User: The target is Activator of Hsp90 ATPase homologue 1/2-like C-terminal domain-containing protein.

Target sequence: MNRQENDTTVSDREVVSVRVVNAPKELVFKAWTDPVHLQLWWGPKGFTNTFYEFDLKPGGNWRFTMHGPDGTDHPNHSVFVEILKPERLVFDHISGHVFRVTATFEEESSNRTKVTFRMLFESLQEFEKAEKYVIEGNEQNFDKLEAELKRMSG

Starting minibinder: MRRRGETEEERRRRLEEEIRDARAQLFWEELFPPTFKSEEDKVRFLYRRFLRLAIRSALEPPPDVTLEVFRRLLEAEGTDDAEEIFRAVMGLER

Computed backbone of the complex, before any changes:
Amino acid sequence: MNRQENDTTVSDREVVSVRVVNAPKELVFKAWTDPVHLQLWWGPKGFTNTFYEFDLKPGGNWRFTMHGPDGTDHPNHSVFVEILKPERLVFDHISGHVFRVTATFEEESSNRTKVTFRMLFESLQEFEKAEKYVIEGNEQNFDKLEAELKRMSG
Amino acid sequence: MRRRGETEEERRRRLEEEIRDARAQLFWEELFPPTFKSEEDKVRFLYRRFLRLAIRSALEPPPDVTLEVFRRLLEAEGTDDAEEIFRAVMGLER
């Protein structure tokens, strides 16, 4: 985690997770922006999704419920901020804890993409809670993304 | 702690996977809080979350200690019927 005295409001509240995946960035971007695919991989192991709205445009709604392995329902509402195909997707999670996601997709080599998943929290307290668990939480989500990408290319 | 027929290496791999799963689920539960249809469902979730917190810390306390700690956490959270709900969820009152 990069901390600076002069950048305490942003860098102190941002969680960053990175993974290089074996797919071209156009396919990775599709996995993040086509609800047929996104609903299959979003969330950690044992979670499933029901999407109600997925209006992929600036200001568009993304409303869904995640279904946990314990039988719990986790309703979610996000709003898209920026869609720069195939390089960047930005959305604001506005239900419950408020945070902004920036996902970027950079070509590493032929058929390899560096995915950077940035989470900027509205408060330091929310950041500190998320920081405790981010490695495992994002690792499982990336594992599911990789599995979905493999199905998309086969 | 070790299951019948399980080697020490198999036990370690199983526990490591359980820790990873607990941490991942705790992360998503924190970001995306659940809703509940009943108080019983809420207590069941809180107990499972408590177990995930214990597993995350690589603690393997005896079951009686684990249940006593959970009972005290329910009381600290201000659950008025903590003892009654705890017993109902754990099947202690029949």
């Amino acid at each position: 985690m990069n901390r600076q005295e002069n950048d305490t409001t942003v860098s102190d509240r941002e969680v960053v997770s990175v993974r290089v995946v074996n797919a071209p960035k156009e396919l990775v971007f599709k996995a993040w922006t086509d609800p047929v695919h996104l609903q299959l991989w979003w969330g950690p192991k044992g979670f499933t999704n029901t999407f109600y709205e997925f209006d992929l445009k600036p200001g568009g709604n993304w409303r869904f419920t995640m279904h946990g392995p314990d039988g719990t329902d986790h309703p979610n509402h996000s709003v898209f901020v920026e869609i720069l195909k195939p390089e960047r997707l930005v959305f604001d999670h506005i239900s419950g804890h408020v945070f902004r996601v920036t996902a970027t997709f950079e070509e590493e080599s032929s058929n390899r993409t560096k995915v950077t998943f940035r989470m900027l929290f509205e408060s330091l307290q929310e950041f500190e809670k998320a920081e405790k668990y981010v490695i495992e939480g994002n690792e499982q989500n990336f594992d599911k993304l990789e599995a979905e990408l493999k199905r998309m290319s086969g | 702690m070790r299951r019948r027929g399980e080697t020490e290496e198999e036990r370690r791999r199983r526990l490591e996977e359980e820790i990873r799963d607990a941490r991942a689920q705790l992360f998503w539960e924190e970001l995306f809080p659940p809703t509940f249809k009943s108080e019983e469902d809420k207590v069941r979730f809180l107990y499972r979350r408590f177990l995930r917190l214990a597993i995350r810390s690589a603690l393997e306390p005896p079951p009686d200690v684990t249940l006593e700690v959970f009972r005290r956490l329910l009381e600290a959270e201000g659950t008025d019927d903590a003892e009654e709900i705890f017993r109902a969820v754990m099947g202690l009152e029949r």

Advisor: Every structure and binding outcome here is a computer prediction, not a measurement.

User: Would the variant with R to A at position 56 be preferred over the starting binder?

Advisor: Yes, it is predicted to bind better and becomes the incumbent. In helix 2, arginine hydrogen-bonds to target Y133 and rests against it, while alanine keeps only the packing. A long, charged side chain may cost more here than its bond repays.

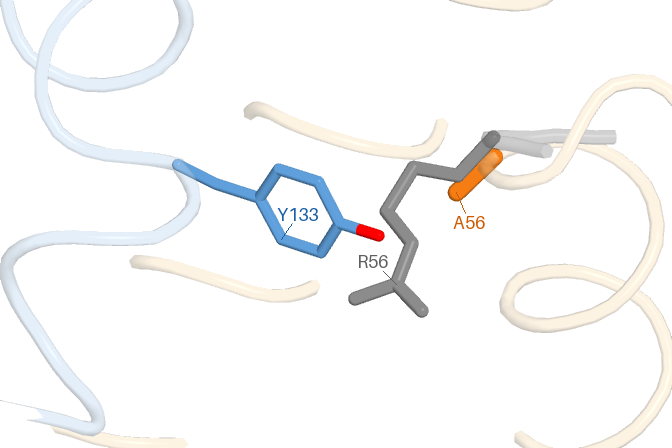
R to A at position 56 beside target Y133, with the old side chain gray, the new one orange and target residues blue. Here and below, any dashes link polar atoms that lie close in one sampled model; the discussion ignores those that don't recur across predictions.

User: Say whether W to I at position 28 raises binding.

Advisor: It doesn't; predicted binding is flat. This helix 1 tryptophan touches target W42, G43, P44, M66, G137 and N141, and hydrogen-bonds to the G137 backbone. Isoleucine retains P44 and M66 and adds F47 and H74, which may compensate.

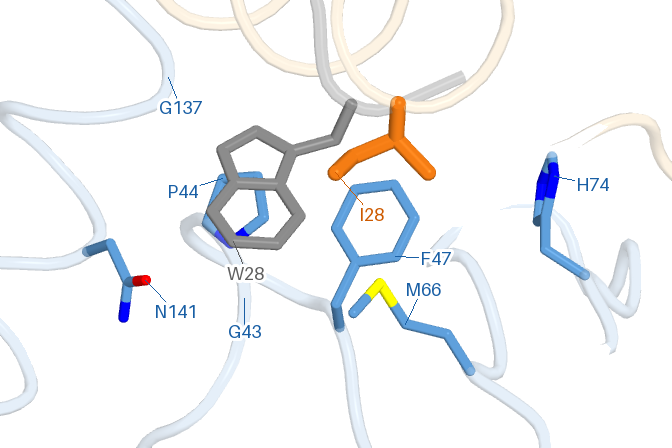
W to I at position 28, with target P44, F47, M66 and H74.

User: Can you tell me whether R to A at position 48 improves or worsens binding?

Advisor: Neither; it looks neutral in the model. Helix 2 gives up a contact with target D70 that appears dispensable.

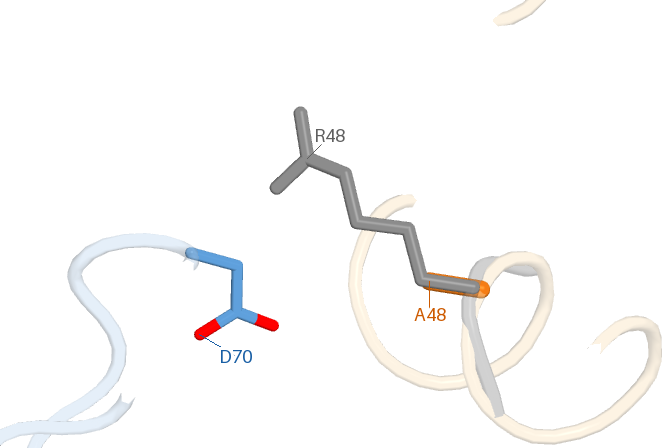
R to A at position 48, with target D70.

User: Would N in place of W at position 28 be preferred over the incumbent?

Advisor: No; neither is predicted to bind better. Asparagine meets only target P44 and F47, so the contacts don't explain why losing the large ring costs so little.

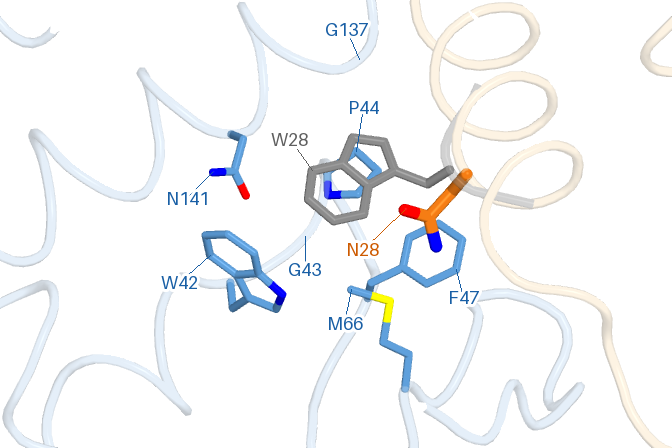
W to N at position 28, with target W42, P44, F47 and M66.

User: Say whether T to H at position 35 raises binding.

Advisor: It doesn't; computed binding stays level. Either loop residue lies against target P75 and forms a backbone-to-backbone hydrogen bond with target D73, a bond that needs no particular side chain.

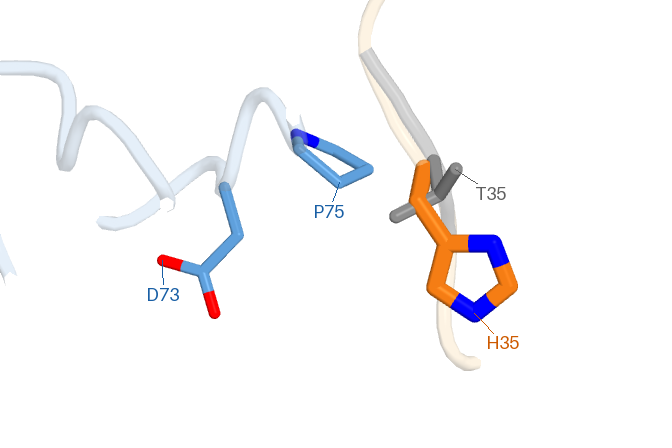
T to H at position 35, with target D73 and P75.

User: Does F to S at position 27 improve or worsen binding?

Advisor: Neither; the prediction is about the same. From helix 1, phenylalanine reaches target M119, A130, Y133, V134, G137 and N138. Serine keeps only Y133, and binder W28 loses its hydrogen bond. The contacts leave this tolerance unexplained.

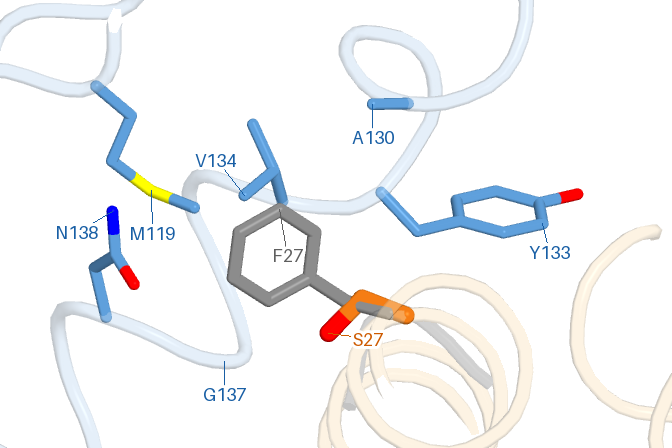
F to S at position 27, with target M119, A130, Y133 and V134.

User: Would A to H at position 24 be preferred for engaging the target?

Advisor: No, the incumbent is predicted to bind far better. The helix 1 alanine fits against target E136 and Q140. Histidine touches target P44 and hydrogen-bonds to Q140, but binder D21 loses its own bond to Q140, binder R23 its salt bridge with E136, and binder Q25 its contact with target P69. The added bulk probably unsettles these neighbours.

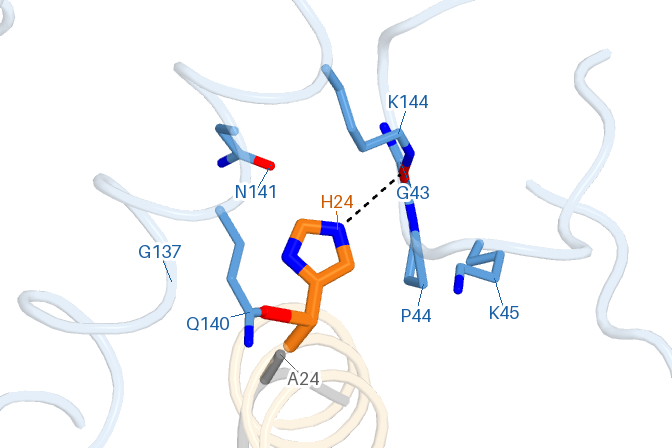
A to H at position 24, with target P44, K45 and Q140.

User: Say whether W to G at position 28 raises binding.

Advisor: It doesn't; it lowers predicted binding sharply, and the model cannot place the binder reliably. Since isoleucine and asparagine are tolerated, the site near target P44 may need at least some side chain, or flexible glycine may weaken helix 1.

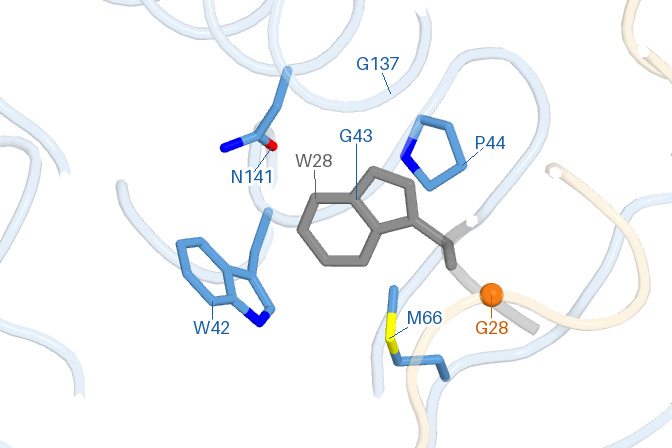
W to G at position 28, overlaid on the earlier design's pose, with target W42, P44 and M66.

User: Can you tell me whether F to H at position 45 helps or hurts binding?

Advisor: Neither; it is modelled as neutral. Both rings lean on target T72 from helix 2, suggesting that this contact accepts a more polar partner.

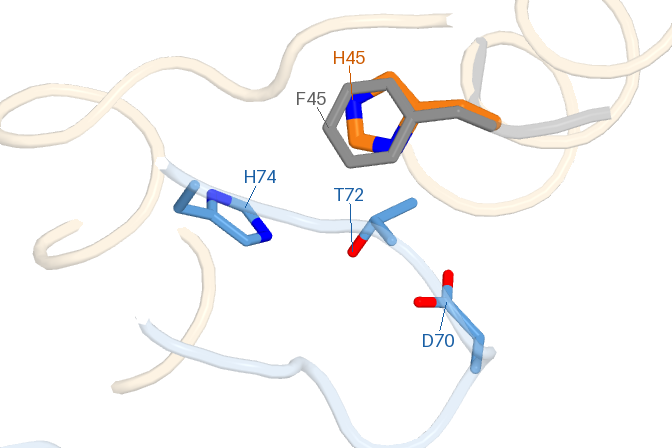
F to H at position 45, with target D70, T72 and H74.

User: Would the variant with A to D at position 24 be preferred?

Advisor: No, its predicted binding is far worse. Aspartate hydrogen-bonds to target Q140 but puts a negative charge beside target E136. Binder D21 and R23 again lose their links to those residues. Repulsion probably contributes, though the histidine result suggests that limited room matters too.

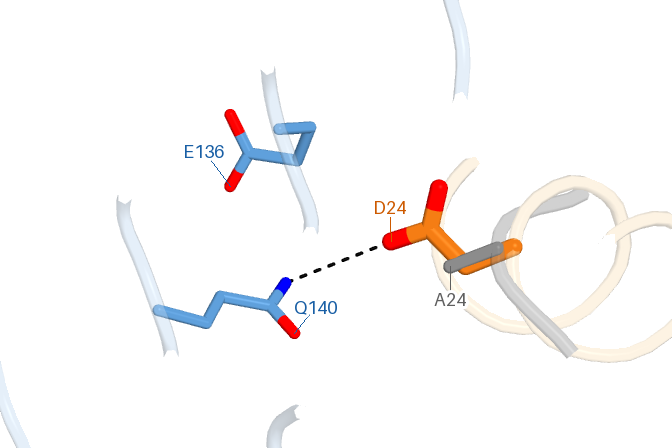
A to D at position 24, with the old binder overlaid on the new pose beside target E136 and Q140.

User: Say whether E to R at position 17 raises binding.

Advisor: It doesn't; expected binding is flat. Helix 1 loses a salt bridge to target K45, and arginine finds no lasting partner. Binder D21 also pairs with that lysine, perhaps making the bridge redundant.

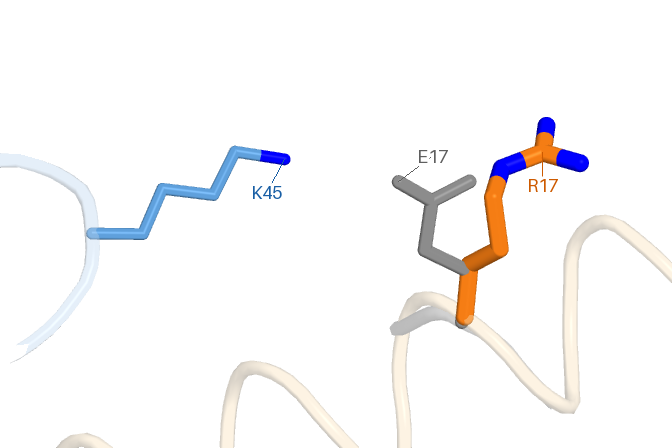
E to R at position 17, with target K45.

User: Does F to W at position 45 improve or worsen binding?

Advisor: Neither, according to the prediction. The larger ring still meets just target T72, so ring size seems to matter little here.

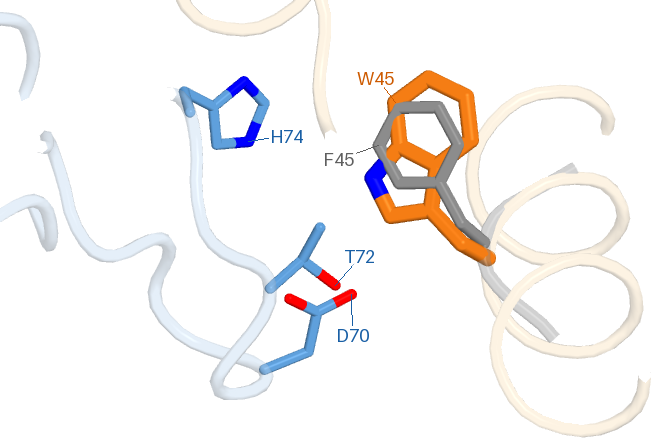
F to W at position 45, with target D70, T72 and H74.

User: Would E to W at position 30 be preferred over the incumbent?

Advisor: No; the two are predicted to bind about equally. The helix 1 glutamate hydrogen-bonds to target H97 and touches target K129. Tryptophan preserves these interactions and spreads across target H97, F121 and A130, yet the extra contact brings no advantage.

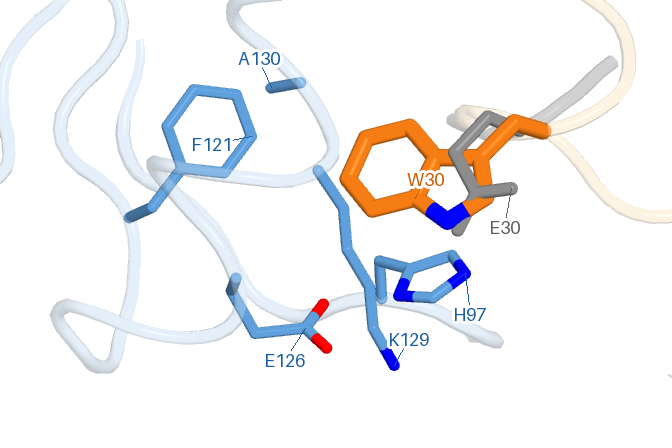
E to W at position 30, with target H97, F121, K129 and A130.

User: Say whether F to S at position 32 raises binding.

Advisor: It doesn't; modelled binding holds steady. This loop phenylalanine nestles among target M66, N76, H93 and F99. Serine loses that packing but keeps the backbone hydrogen bond to target H74 and adds a bond to N76, possibly offsetting the loss.

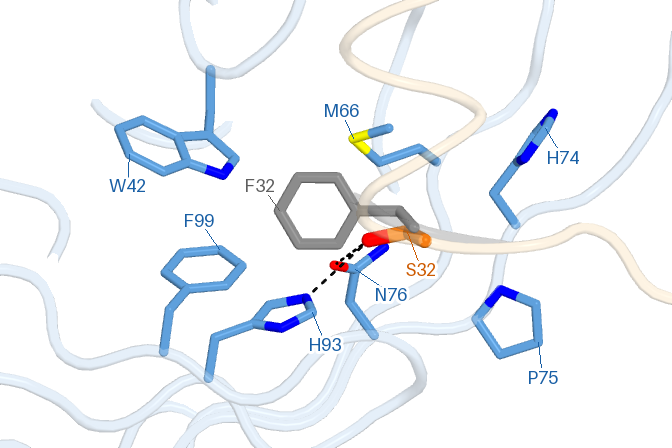
F to S at position 32, with target M66, H74, N76, H93 and F99.

User: Can you tell me whether D to W at position 21 improves or worsens binding?

Advisor: It worsens predicted binding. In helix 1, aspartate forms a salt bridge with target K45 and a hydrogen bond with target Q140. Tryptophan merely lies against K45, and binder E17 loses its salt bridge too. This polar patch seems to suit a compact acid better than a bulky ring.

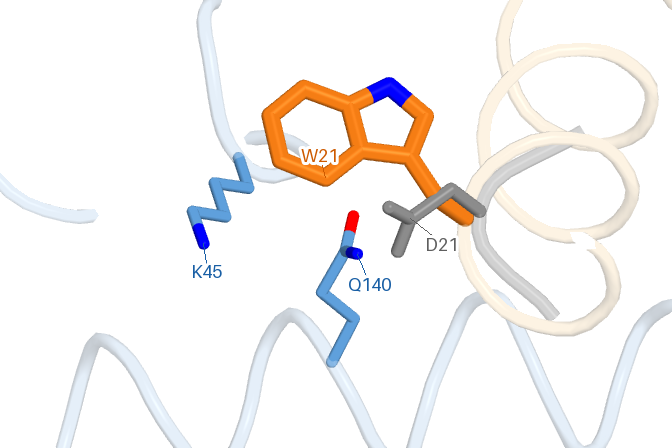
D to W at position 21, with target K45 and Q140.

User: Would L to M at position 31 be preferred for engaging the target?

Advisor: Yes, it is predicted to bind better, and M31 joins A56 in the incumbent. At the end of helix 1, leucine contacts target F99, M119 and F121. Methionine also reaches target A130, so its longer, flexible side chain may fit this hydrophobic pocket better.

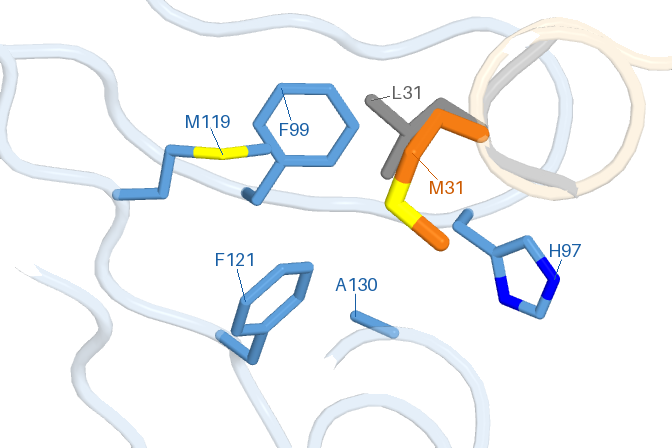
L to M at position 31, with target F99, M119, F121 and A130.

User: Say whether S to E at position 57 raises binding.

Advisor: It does in the prediction, and the edit is carried forward. Serine in helix 2 only grazes target Y133, whereas glutamate hydrogen-bonds to it, plausibly thanks to its longer reach. Binder F36 also gains contact with target T72.

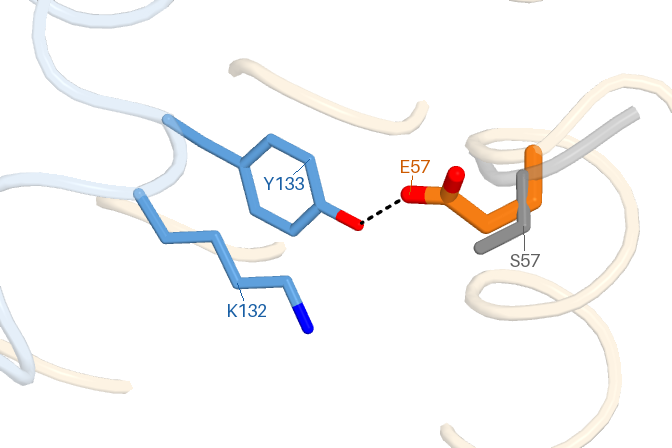
S to E at position 57, with target K132 and Y133.

User: On this incumbent, does E to W at position 30 improve or worsen binding?

Advisor: It worsens computed binding. Tryptophan again adds target F121 and A130, but now binder M31 loses both, and binder F36 loses target T72, although binder R52 gains a salt bridge with target D70. W30 and M31 may compete for space, which would explain why the edit is neutral alongside L31, but position 57 also differs between the two backgrounds.

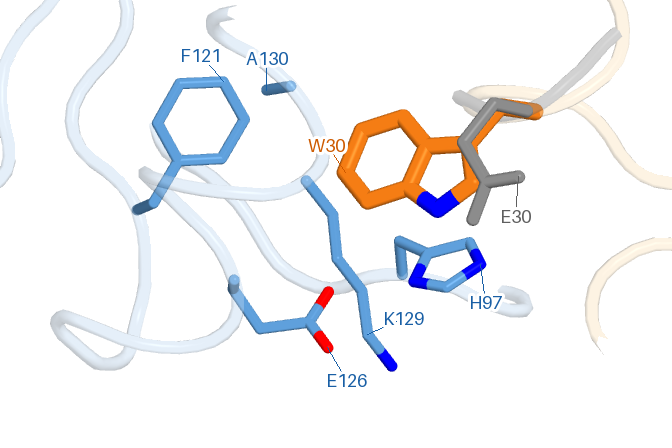
E to W at position 30, with target H97, F121, K129 and A130.

User: Which design is best overall?

Advisor: The one combining R to A at position 56, L to M at position 31 and S to E at position 57. It is predicted to bind far better than the start, with a confidently modelled interface.

Its sequence: MRRRGETEEERRRRLEEEIRDARAQLFWEEMFPPTFKSEEDKVRFLYRRFLRLAIAEALEPPPDVTLEVFRRLLEAEGTDDAEEIFRAVMGLER

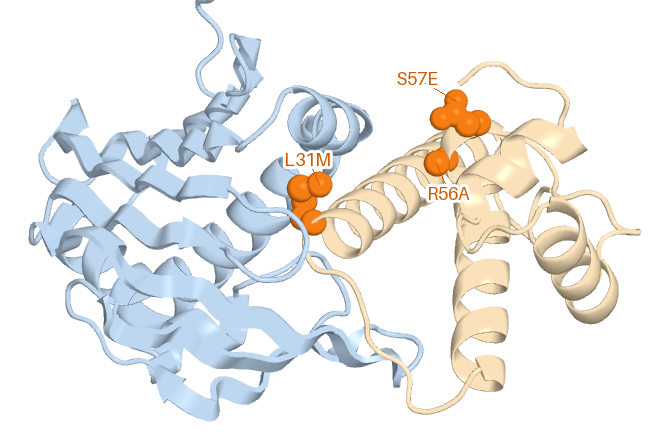
The whole final complex, with the target pale blue, the binder pale orange and side chains that differ from the start as orange spheres.

User: What does this target want from a binder?

Advisor: The predictions favor an interface carried by binder helix 1 and the following loop, supported by helix 2. They prefer flexible, hydrophobic methionine at 31 for the pocket around target F99 and F121. Beside target Y133, they favor small alanine at 56 and hydrogen-bonding glutamate at 57. They also favor keeping alanine at 24, and aspartate at 21 for target K45 and Q140.

Binder F27, W28 and F32 make broad contacts, yet each individually tolerates a smaller replacement. Positions 17, 35, 45 and 48 are indifferent to the edits tried. The predictions argue against bulk or negative charge at 24, glycine at 28, tryptophan at 21, and tryptophan at 30 once M31 and E57 are present.